User: The target is an archaeal CBS domain-containing protein.

Target sequence: MRMDMFFSLLKKVRIREAMKSGVITVGLESTVHEVLKSLTENHVSGLVVVDEFGETWGVISSIDVIAALKDKSVEEINGLTAEDIMTPQAIEIGPEKTLEDAARVMAEKGIHRLVIGHPHEGRRVPVGIITATDIIRELKKEMS

Starting minibinder sequence: MSEDLKARAKMELEFNGGDIEKAYERWMRFVKKNGIQPLYEEDDEIIDNKPPTEEEQREAGERILKALKEYKEENQ

This is the structural model for those sequences.
């Protein structure tokens, strides 16, 4: 099948090899202003929300922020936190899985990003985010 | 009791100053928001964080409460 051959180019690329170095995080109690600052200053379209243990609680994308704020006054926005605006129940994937694995999960679940997680002393800590755009970039590179 | 559950109980109890009720409540807040997920055992896992059912919440609560009590008793 043509689609299976297409994804096979991704079989040999580990997520840790294609992901951006580092993860940008904010705390559960971070203000909307802090979230906006993190997105813009780090030039990222998504953040991971973590608790005091560094565990993933959710993700915030630039589009999520726009959707959360579109009908709110400045006063209402000043009362919101990262926890209030995040998308909870992020799907997570290990850094040693392949880009093929990530692409299949994204397609099957109809989602555009996965949190890259790693076990650490009984916790699931984020090490990055992988997006559909990242996969497309790597696929283009492999086709060159 | 798994080593991951013991590690969780230790962490929650220590963060909450030895208060079992506060440790329980903090963990249950996490579970309600994020679901019950296996802790990572290897880097090659995929975790689908789904909202937990009421039964899953009750089971998670029973397990952590037992682990919290056991940890506190073993470390007094």
């Amino acid at each position: 099948m043509r689609m299976d051959m297409f994804f096979s180019l991704l079989k040999k690329v580990r997520i840790r090899e294609a992901m951006k170095s580092g993860v940008i995080t904010v705390g559960l109690e971070s203000t909307v202003h802090e979230v906006l600052k993190s997105l813009t200053e780090n030039h990222v379209s998504g953040l991971v929300v973590v608790d005091e243990f560094g565990e993933t609680w959710g993700v915030i994308s630039s589009i999520d922020v726009i959707a959360a704020l579109k009908d709110k006054s400045v006063e209402e926005i000043n009362g919101l936190t990262a926890e209030d605006i995040m998308t909870p129940q992020a799907i997570e994937i290990g850094p040693e899985k392949t880009l093929e694995d990530a692409a299949r999960v994204m397609a099957e679940k109809g989602i555009h990003r996965l949190v890259i997680g790693h076990p650490h002393e009984g916790r699931r800590v984020p090490v990055g985010i992988i997006t559909a755009t990242d996969i497309i970039r790597e696929l283009k590179k492999e086709m060159s | 009791m798994s080593e991951d559950l013991k590690a969780r109980a230790k962490m929650e109890l220590e963060f909450n100053g030895g208060d079992i009720e506060k440790a329980y409540e903090r963990w249950m807040r996490f579970v309600k928001k994020n679901g019950i997920q296996p802790l990572y055992e290897e880097d090659d896992e995929i975790i689908d964080n789904k909202p937990p059912t009421e039964e899953e919440q009750r089971e998670a609560g029973e397990r952590i409460l037992k682990a919290l009590k056991e940890y506190k008793e073993e470390n007094q």

Structures and binding effects here are all computed, and none has been checked by experiment.

The first variant gives the binder p.Asp4Trp, p.Met11Gly and p.Pro38Thr. Asp4 and Pro38 only graze target Gly122 and Arg124, respectively, while Met11, in helix 1, rests on target Phe53 and Arg123. How does this look for binding?

Advisor: Poor; predicted binding deteriorates, and no reliable pose emerges. Glycine removes a packing side chain and tends to loosen helices, a plausible cause, though any of these mutations could contribute. The starting design remains the template.

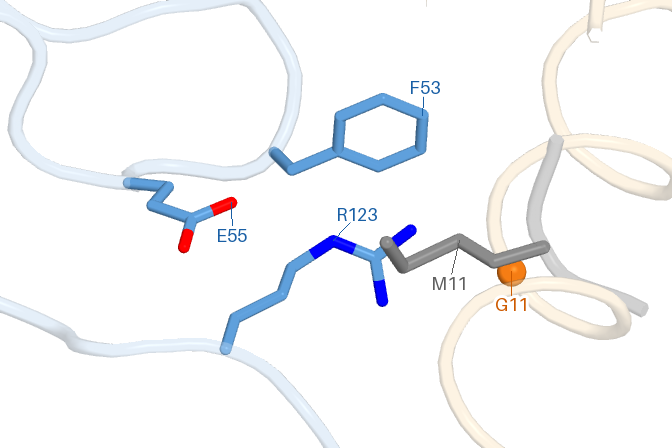
Binder p.Met11Gly near target Phe53, Glu55 and Arg123, with the old side chain gray, the new one orange and target residues blue. Each close-up shows one of several predicted models, with close polar atoms joined by dashes; the text follows the consensus of the predictions, so the two can differ.

User: Binder Asn34, in helix 2, lies against target Trp57. Loop residue Tyr40 hydrogen-bonds to target Glu92 and contacts Gly117, His118, Pro119 and Arg124. Tell me what p.Asn34Lys with p.Tyr40Ile does to affinity.

Advisor: Leaves it about the same in the prediction. Lys34 forms a salt bridge with target Glu92 and hydrogen-bonds to the Thr56 backbone, while Ile40 merely brushes target Pro119. Gains and losses may cancel. Neither mutation is kept.

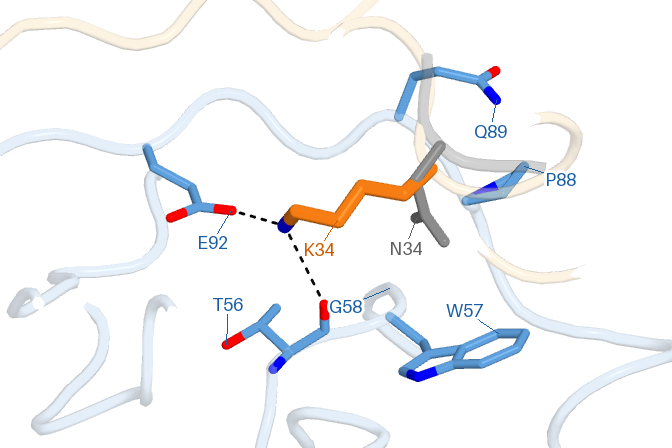
Binder p.Asn34Lys near target Thr56, Trp57 and Glu92.

User: Give a verdict on p.Glu12Leu, p.Phe30Tyr and p.Pro38Thr together: tighter, looser or the same? Binder Glu12 sits on target Phe53, Phe30 in helix 2 sits on target Trp57, and Pro38 skims target Arg124.

Advisor: Tighter, as modeled. Leu12 offers target Phe53 a nonpolar partner. Tyr30 stays on target Trp57 and adds packing and a hydrogen bond with Glu55, while Thr38 makes no lasting contact. The first two make chemical sense, but the credit can't be divided. This becomes the template.

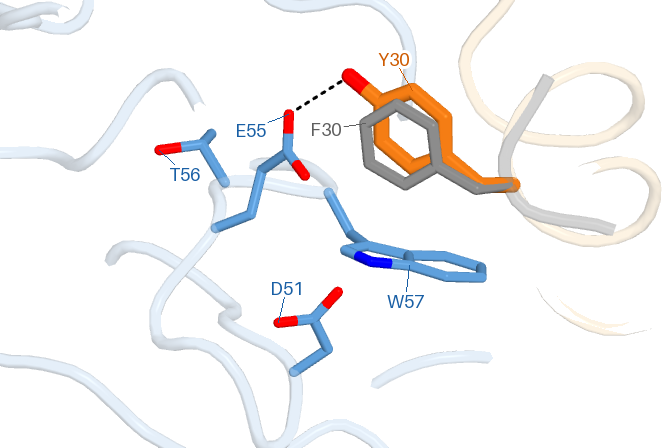
Binder p.Phe30Tyr near target Glu55 and Trp57.

User: Binder Phe15, in helix 1, contacts target Glu52 and Phe53. Asn34 touches target Trp57 and now hydrogen-bonds to the Gln89 backbone. How does p.Phe15Trp with p.Asn34Phe look?

Advisor: Very poor; predicted binding deteriorates sharply, with no dependable placement of the binder. Larger rings may crowd either site, but that is only an inference. The template stays.

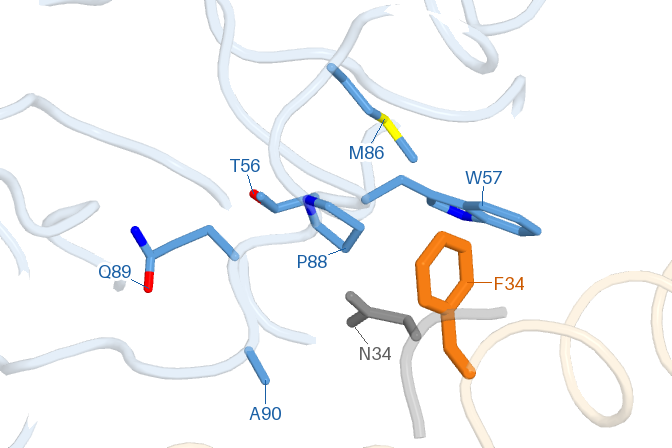
Binder p.Asn34Phe near target Trp57, Pro88 and Gln89.

User: Tell me what p.Tyr30His with p.Ile47Asp does to affinity. Binder Tyr30 engages target Glu55 and Trp57. Ile47, in strand 2, pairs its backbone with target Glu92 and leans on Arg124.

Advisor: Lowers it greatly in the prediction, and the pose becomes uncertain. Histidine may not match tyrosine's reach. Aspartate favors strands less than isoleucine and would put negative charge near target Glu92. Either could be responsible, and both are dropped.

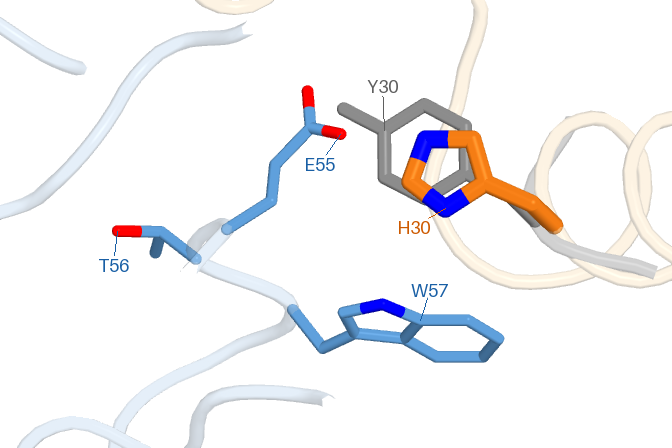
Binder p.Tyr30His, laid onto the template's pose, near target Glu55, Thr56 and Trp57.

User: Binder Gln37, in strand 1, lies along target Arg124, and loop residue Ile46 nestles against target Ile93, Lys97 and Val105. What's the verdict on p.Gln37Glu with p.Ile46Val?

Advisor: Much looser, the model says, with no trustworthy pose. Valine may underfill that largely nonpolar patch. Glutamate might seem suited to arginine, but this target also has many acidic residues. The effects can't be separated, and the template holds.

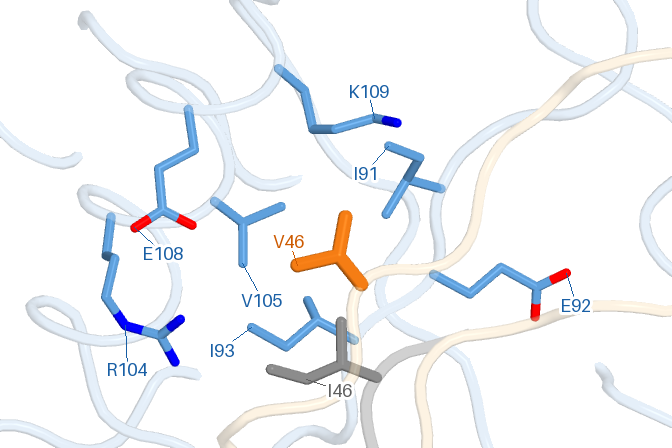
Binder p.Ile46Val, laid onto the template's pose, near target Ile93, Val105 and Lys109.

User: How does p.Asp4Trp look alone? In this template, binder Asp4 rests on target Gly122.

Advisor: Poor; computed binding deteriorates. Trp4 spreads over target Pro119, Gly122, Arg123 and Arg124, but binder Phe15, Asn34 and Tyr40 lose packing on target Glu52, Trp57 and Val105, respectively. The large ring may shift the binder at the expense of the wider interface. Asp4 stays.

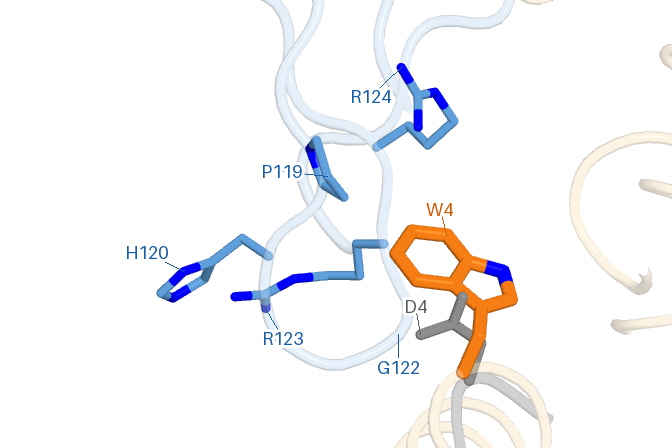
Binder p.Asp4Trp near target Pro119, Gly122, Arg123 and Arg124.

User: Binder Lys33, in helix 2, contacts target Trp57 and Met86, with a backbone hydrogen bond to Gln89. Gln37 lies on target Arg124. Tell me what p.Lys33Glu with p.Gln37Asn does to affinity.

Advisor: Lowers it steeply in the model, leaving no convincing pose. Reversing the charge near target Glu83 could cause repulsion, and asparagine may be too short to lie along target Arg124. Neither is adopted.

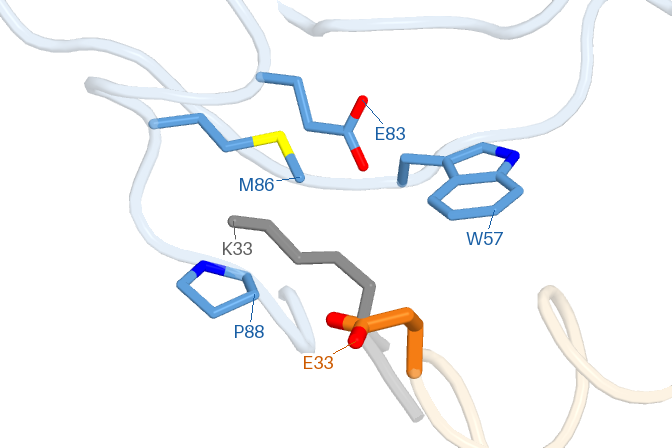
Binder p.Lys33Glu near target Trp57, Glu83 and Met86.

User: And the verdict on p.Gln37Ser alone, replacing that same binder glutamine against target Arg124?

Advisor: Far looser, by prediction. Ser37 has no stable target contact, and binder Tyr40 loses its packing on target Val105 and Lys109 and its hydrogen bond to Glu108. Glutamine may help position the following loop, so it stays.

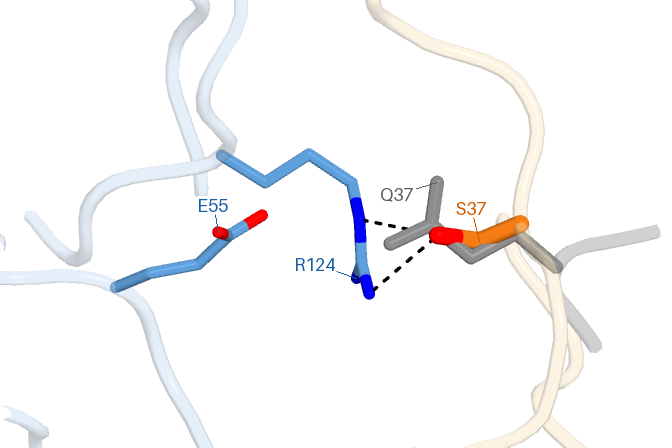
Binder p.Gln37Ser near target Glu55 and Arg124.

User: How does p.Phe15Ala look? The binder's phenylalanine touches target Glu52 and Phe53.

Advisor: Promising; predicted binding improves. Ala15 still touches target Phe53 but no longer Glu52. The contacts alone don't explain the gain. Alanine favors helices and may relieve crowding, which would also fit the poor showing of the variant with Trp15. This is the new template.

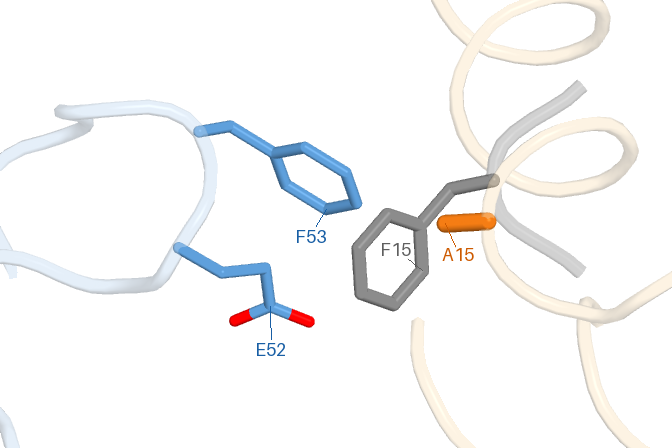
Binder p.Phe15Ala near target Glu52 and Phe53.

User: Tell me what p.Gln37Ser does to affinity on this template, where binder Gln37 still contacts target Arg124.

Advisor: Lowers it in the prediction, though less severely than before. Serine again finds no consistent partner. A loss on both templates suggests that glutamine's reach matters, and Gln37 is retained.

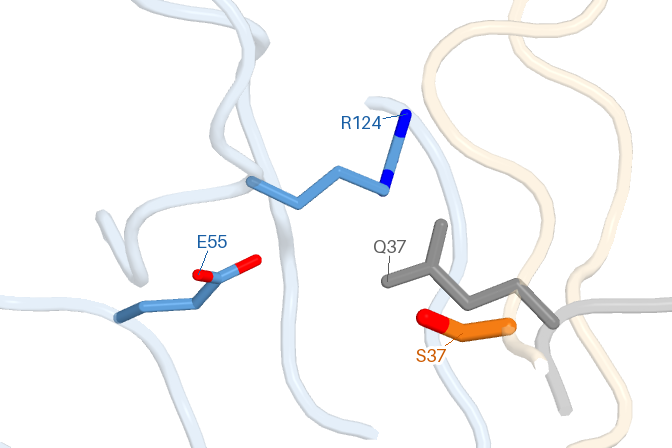
Binder p.Gln37Ser in the Ala15 background, near target Glu55 and Arg124.

User: Give a verdict on p.Asn34Val with p.Gln57Glu. Binder Asn34 contacts target Trp57 and the Gln89 backbone, while binder Gln57, in helix 3, has no regular target contact.

Advisor: Tighter, as computed. Val34 gives up the hydrogen bond but stays against target Trp57, and binder Asp48 picks up packing on target Ile91. Binder Glu57 remains out of contact. A compact nonpolar group plausibly suits the tryptophan ring, though an indirect contribution from the glutamate can't be excluded. Both join the template.

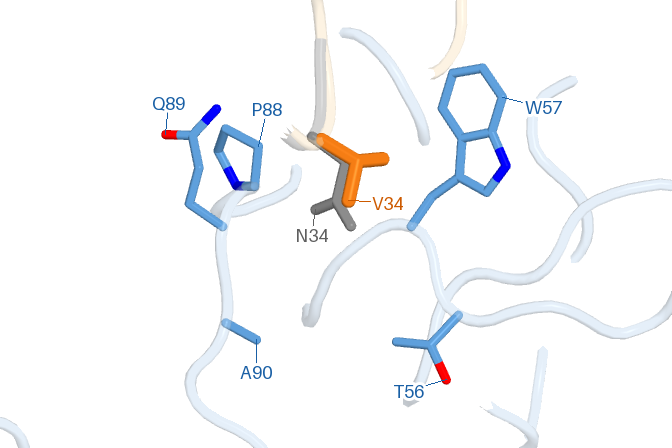
Binder p.Asn34Val near target Trp57, Pro88 and Gln89.

User: Binder Tyr30 and Val34 both rest on target Trp57, and Tyr30 also hydrogen-bonds to target Glu55. How does p.Tyr30Met with p.Val34Met look?

Advisor: Very poor; modeled binding falls sharply and the pose is unresolved. Methionine can't reproduce tyrosine's hydrogen bond, and flexible chains may cradle the tryptophan less well. Length alone at position 34 is a doubtful explanation, since the lysine variant held level. The template is unchanged.

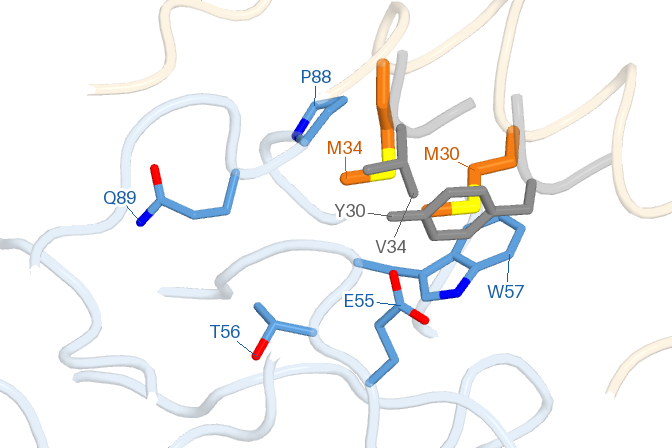
Binder p.Tyr30Met and p.Val34Met near target Glu55, Trp57 and Gln89.

User: Tell me what p.Asp4Ser, p.Arg8Lys and p.Lys33Glu do to affinity together. Binder Asp4 touches target Gly122. Arg8, in helix 1, makes a salt bridge with target Glu55, hydrogen-bonds to the Gly122 backbone and lies against Arg123. Lys33 contacts target Trp57, Met86, Pro88 and Gln89.

Advisor: They lower predicted affinity greatly. Ser4 hardly reaches target Gly122, and Lys8 keeps the polar interactions but loses target Arg123. Glu33 leaves target Met86 and Pro88 and sits near the like-charged Glu83. Binder Tyr30 also loses target Glu55, while binder Arg26 moves from target Trp57 to Phe53. Repulsion would fit both Glu33 variants, although neither isolates it. Nothing carries forward.

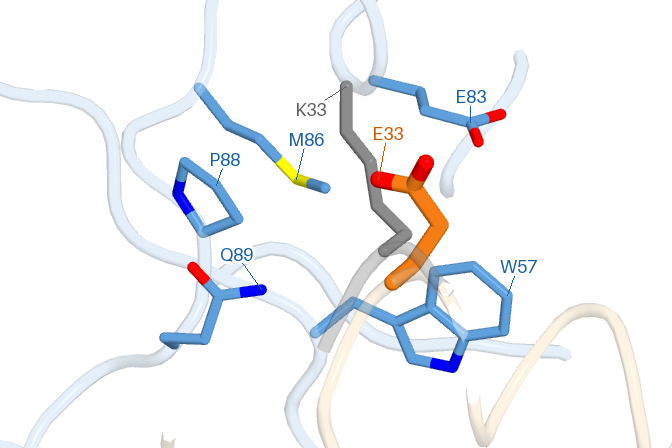
Binder p.Lys33Glu near target Trp57, Glu83, Met86 and Pro88.

User: What's the verdict on p.Arg8Gln alone, given binder Arg8's contacts with target Glu55, Gly122 and Arg123?

Advisor: Looser, in the model. Gln8 hydrogen-bonds to and rests on target Gly122, but loses the Glu55 salt bridge and the Arg123 packing. The hydrogen bond apparently can't stand in for charge and reach. Arg8 stays.

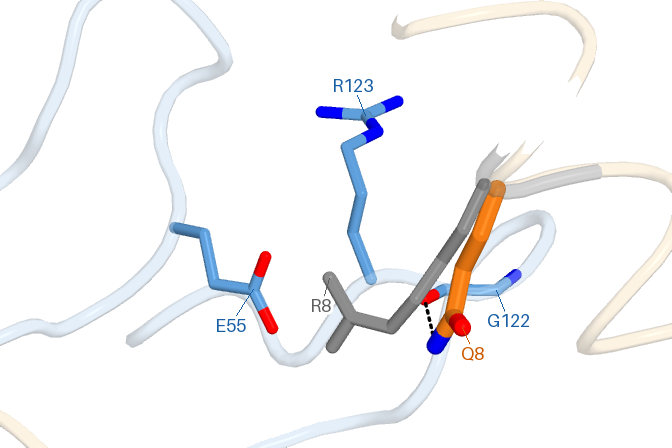
Binder p.Arg8Gln near target Glu55, Gly122 and Arg123.

User: How does p.Arg8Met look, replacing the same binder arginine that links target Glu55, Gly122 and Arg123?

Advisor: Poor; expected binding deteriorates. Met8 holds no persistent target contact. A long nonpolar chain seems ill suited to this polar site, so the template keeps its arginine.

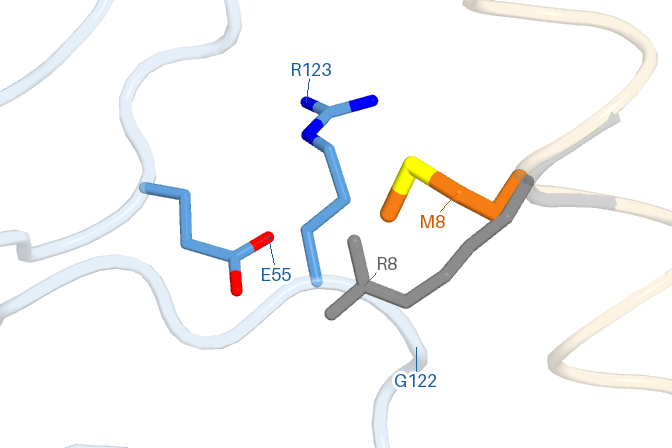
Binder p.Arg8Met near target Glu55, Gly122 and Arg123.

User: Which design comes out best, and what does this target want?

Advisor: The best carries p.Glu12Leu, p.Phe15Ala, p.Phe30Tyr, p.Asn34Val, p.Pro38Thr and p.Gln57Glu. It is predicted to bind far better than the start, with a confidently modeled interface.

Final sequence: MSEDLKARAKMLLEANGGDIEKAYERWMRYVKKVGIQTLYEEDDEIIDNKPPTEEEEREAGERILKALKEYKEENQ

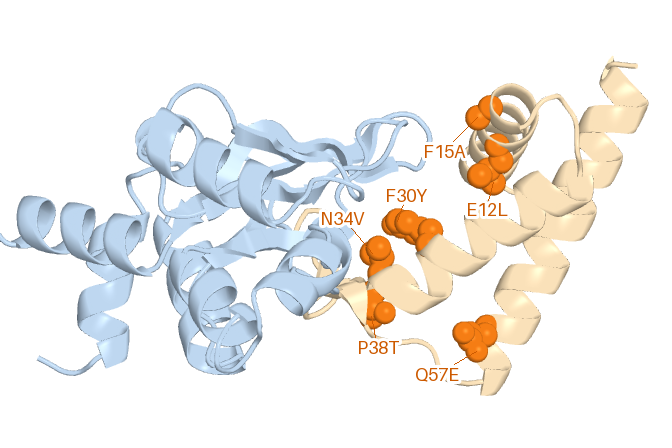
The final complex, with the target pale blue, the binder pale orange and side chains that differ from the start as orange spheres.

The predictions favor nonpolar cover for two target rings. Target Phe53 takes binder Met11, Leu12 and a small Ala15. Target Trp57 takes binder Tyr30, a compact Val34 and the long chains of Arg26, Arg29 and Lys33.

Nearby acids favor positive or hydrogen-bonding partners. Binder Arg8 and Tyr30 meet target Glu55, binder Arg26 meets target Asp51 and Glu52, and binder Arg29 meets target Glu83.

Farther along, binder Glu45 and Ile47 pair backbones with target Gly94 and Glu92, while binder Ile46 fills the patch at target Ile93 and Val105. Binder Gln37 lies along target Arg124, and binder Tyr40 reaches target Val105, Glu108 and Lys109. Binder acids Glu41, Asp43 and Asp48 complement target Arg104, Lys97 and Lys109, though these pairs were never varied.

The clearest things to avoid are tryptophan at binder position 4, glutamine or methionine at 8, and serine at 37. With less certainty, because they appear only in combinations, the predictions also disfavor glycine at 11, bulkier rings at 15 and 34, histidine or methionine at 30, acids at 33 and 47, and a shorter side chain at 46.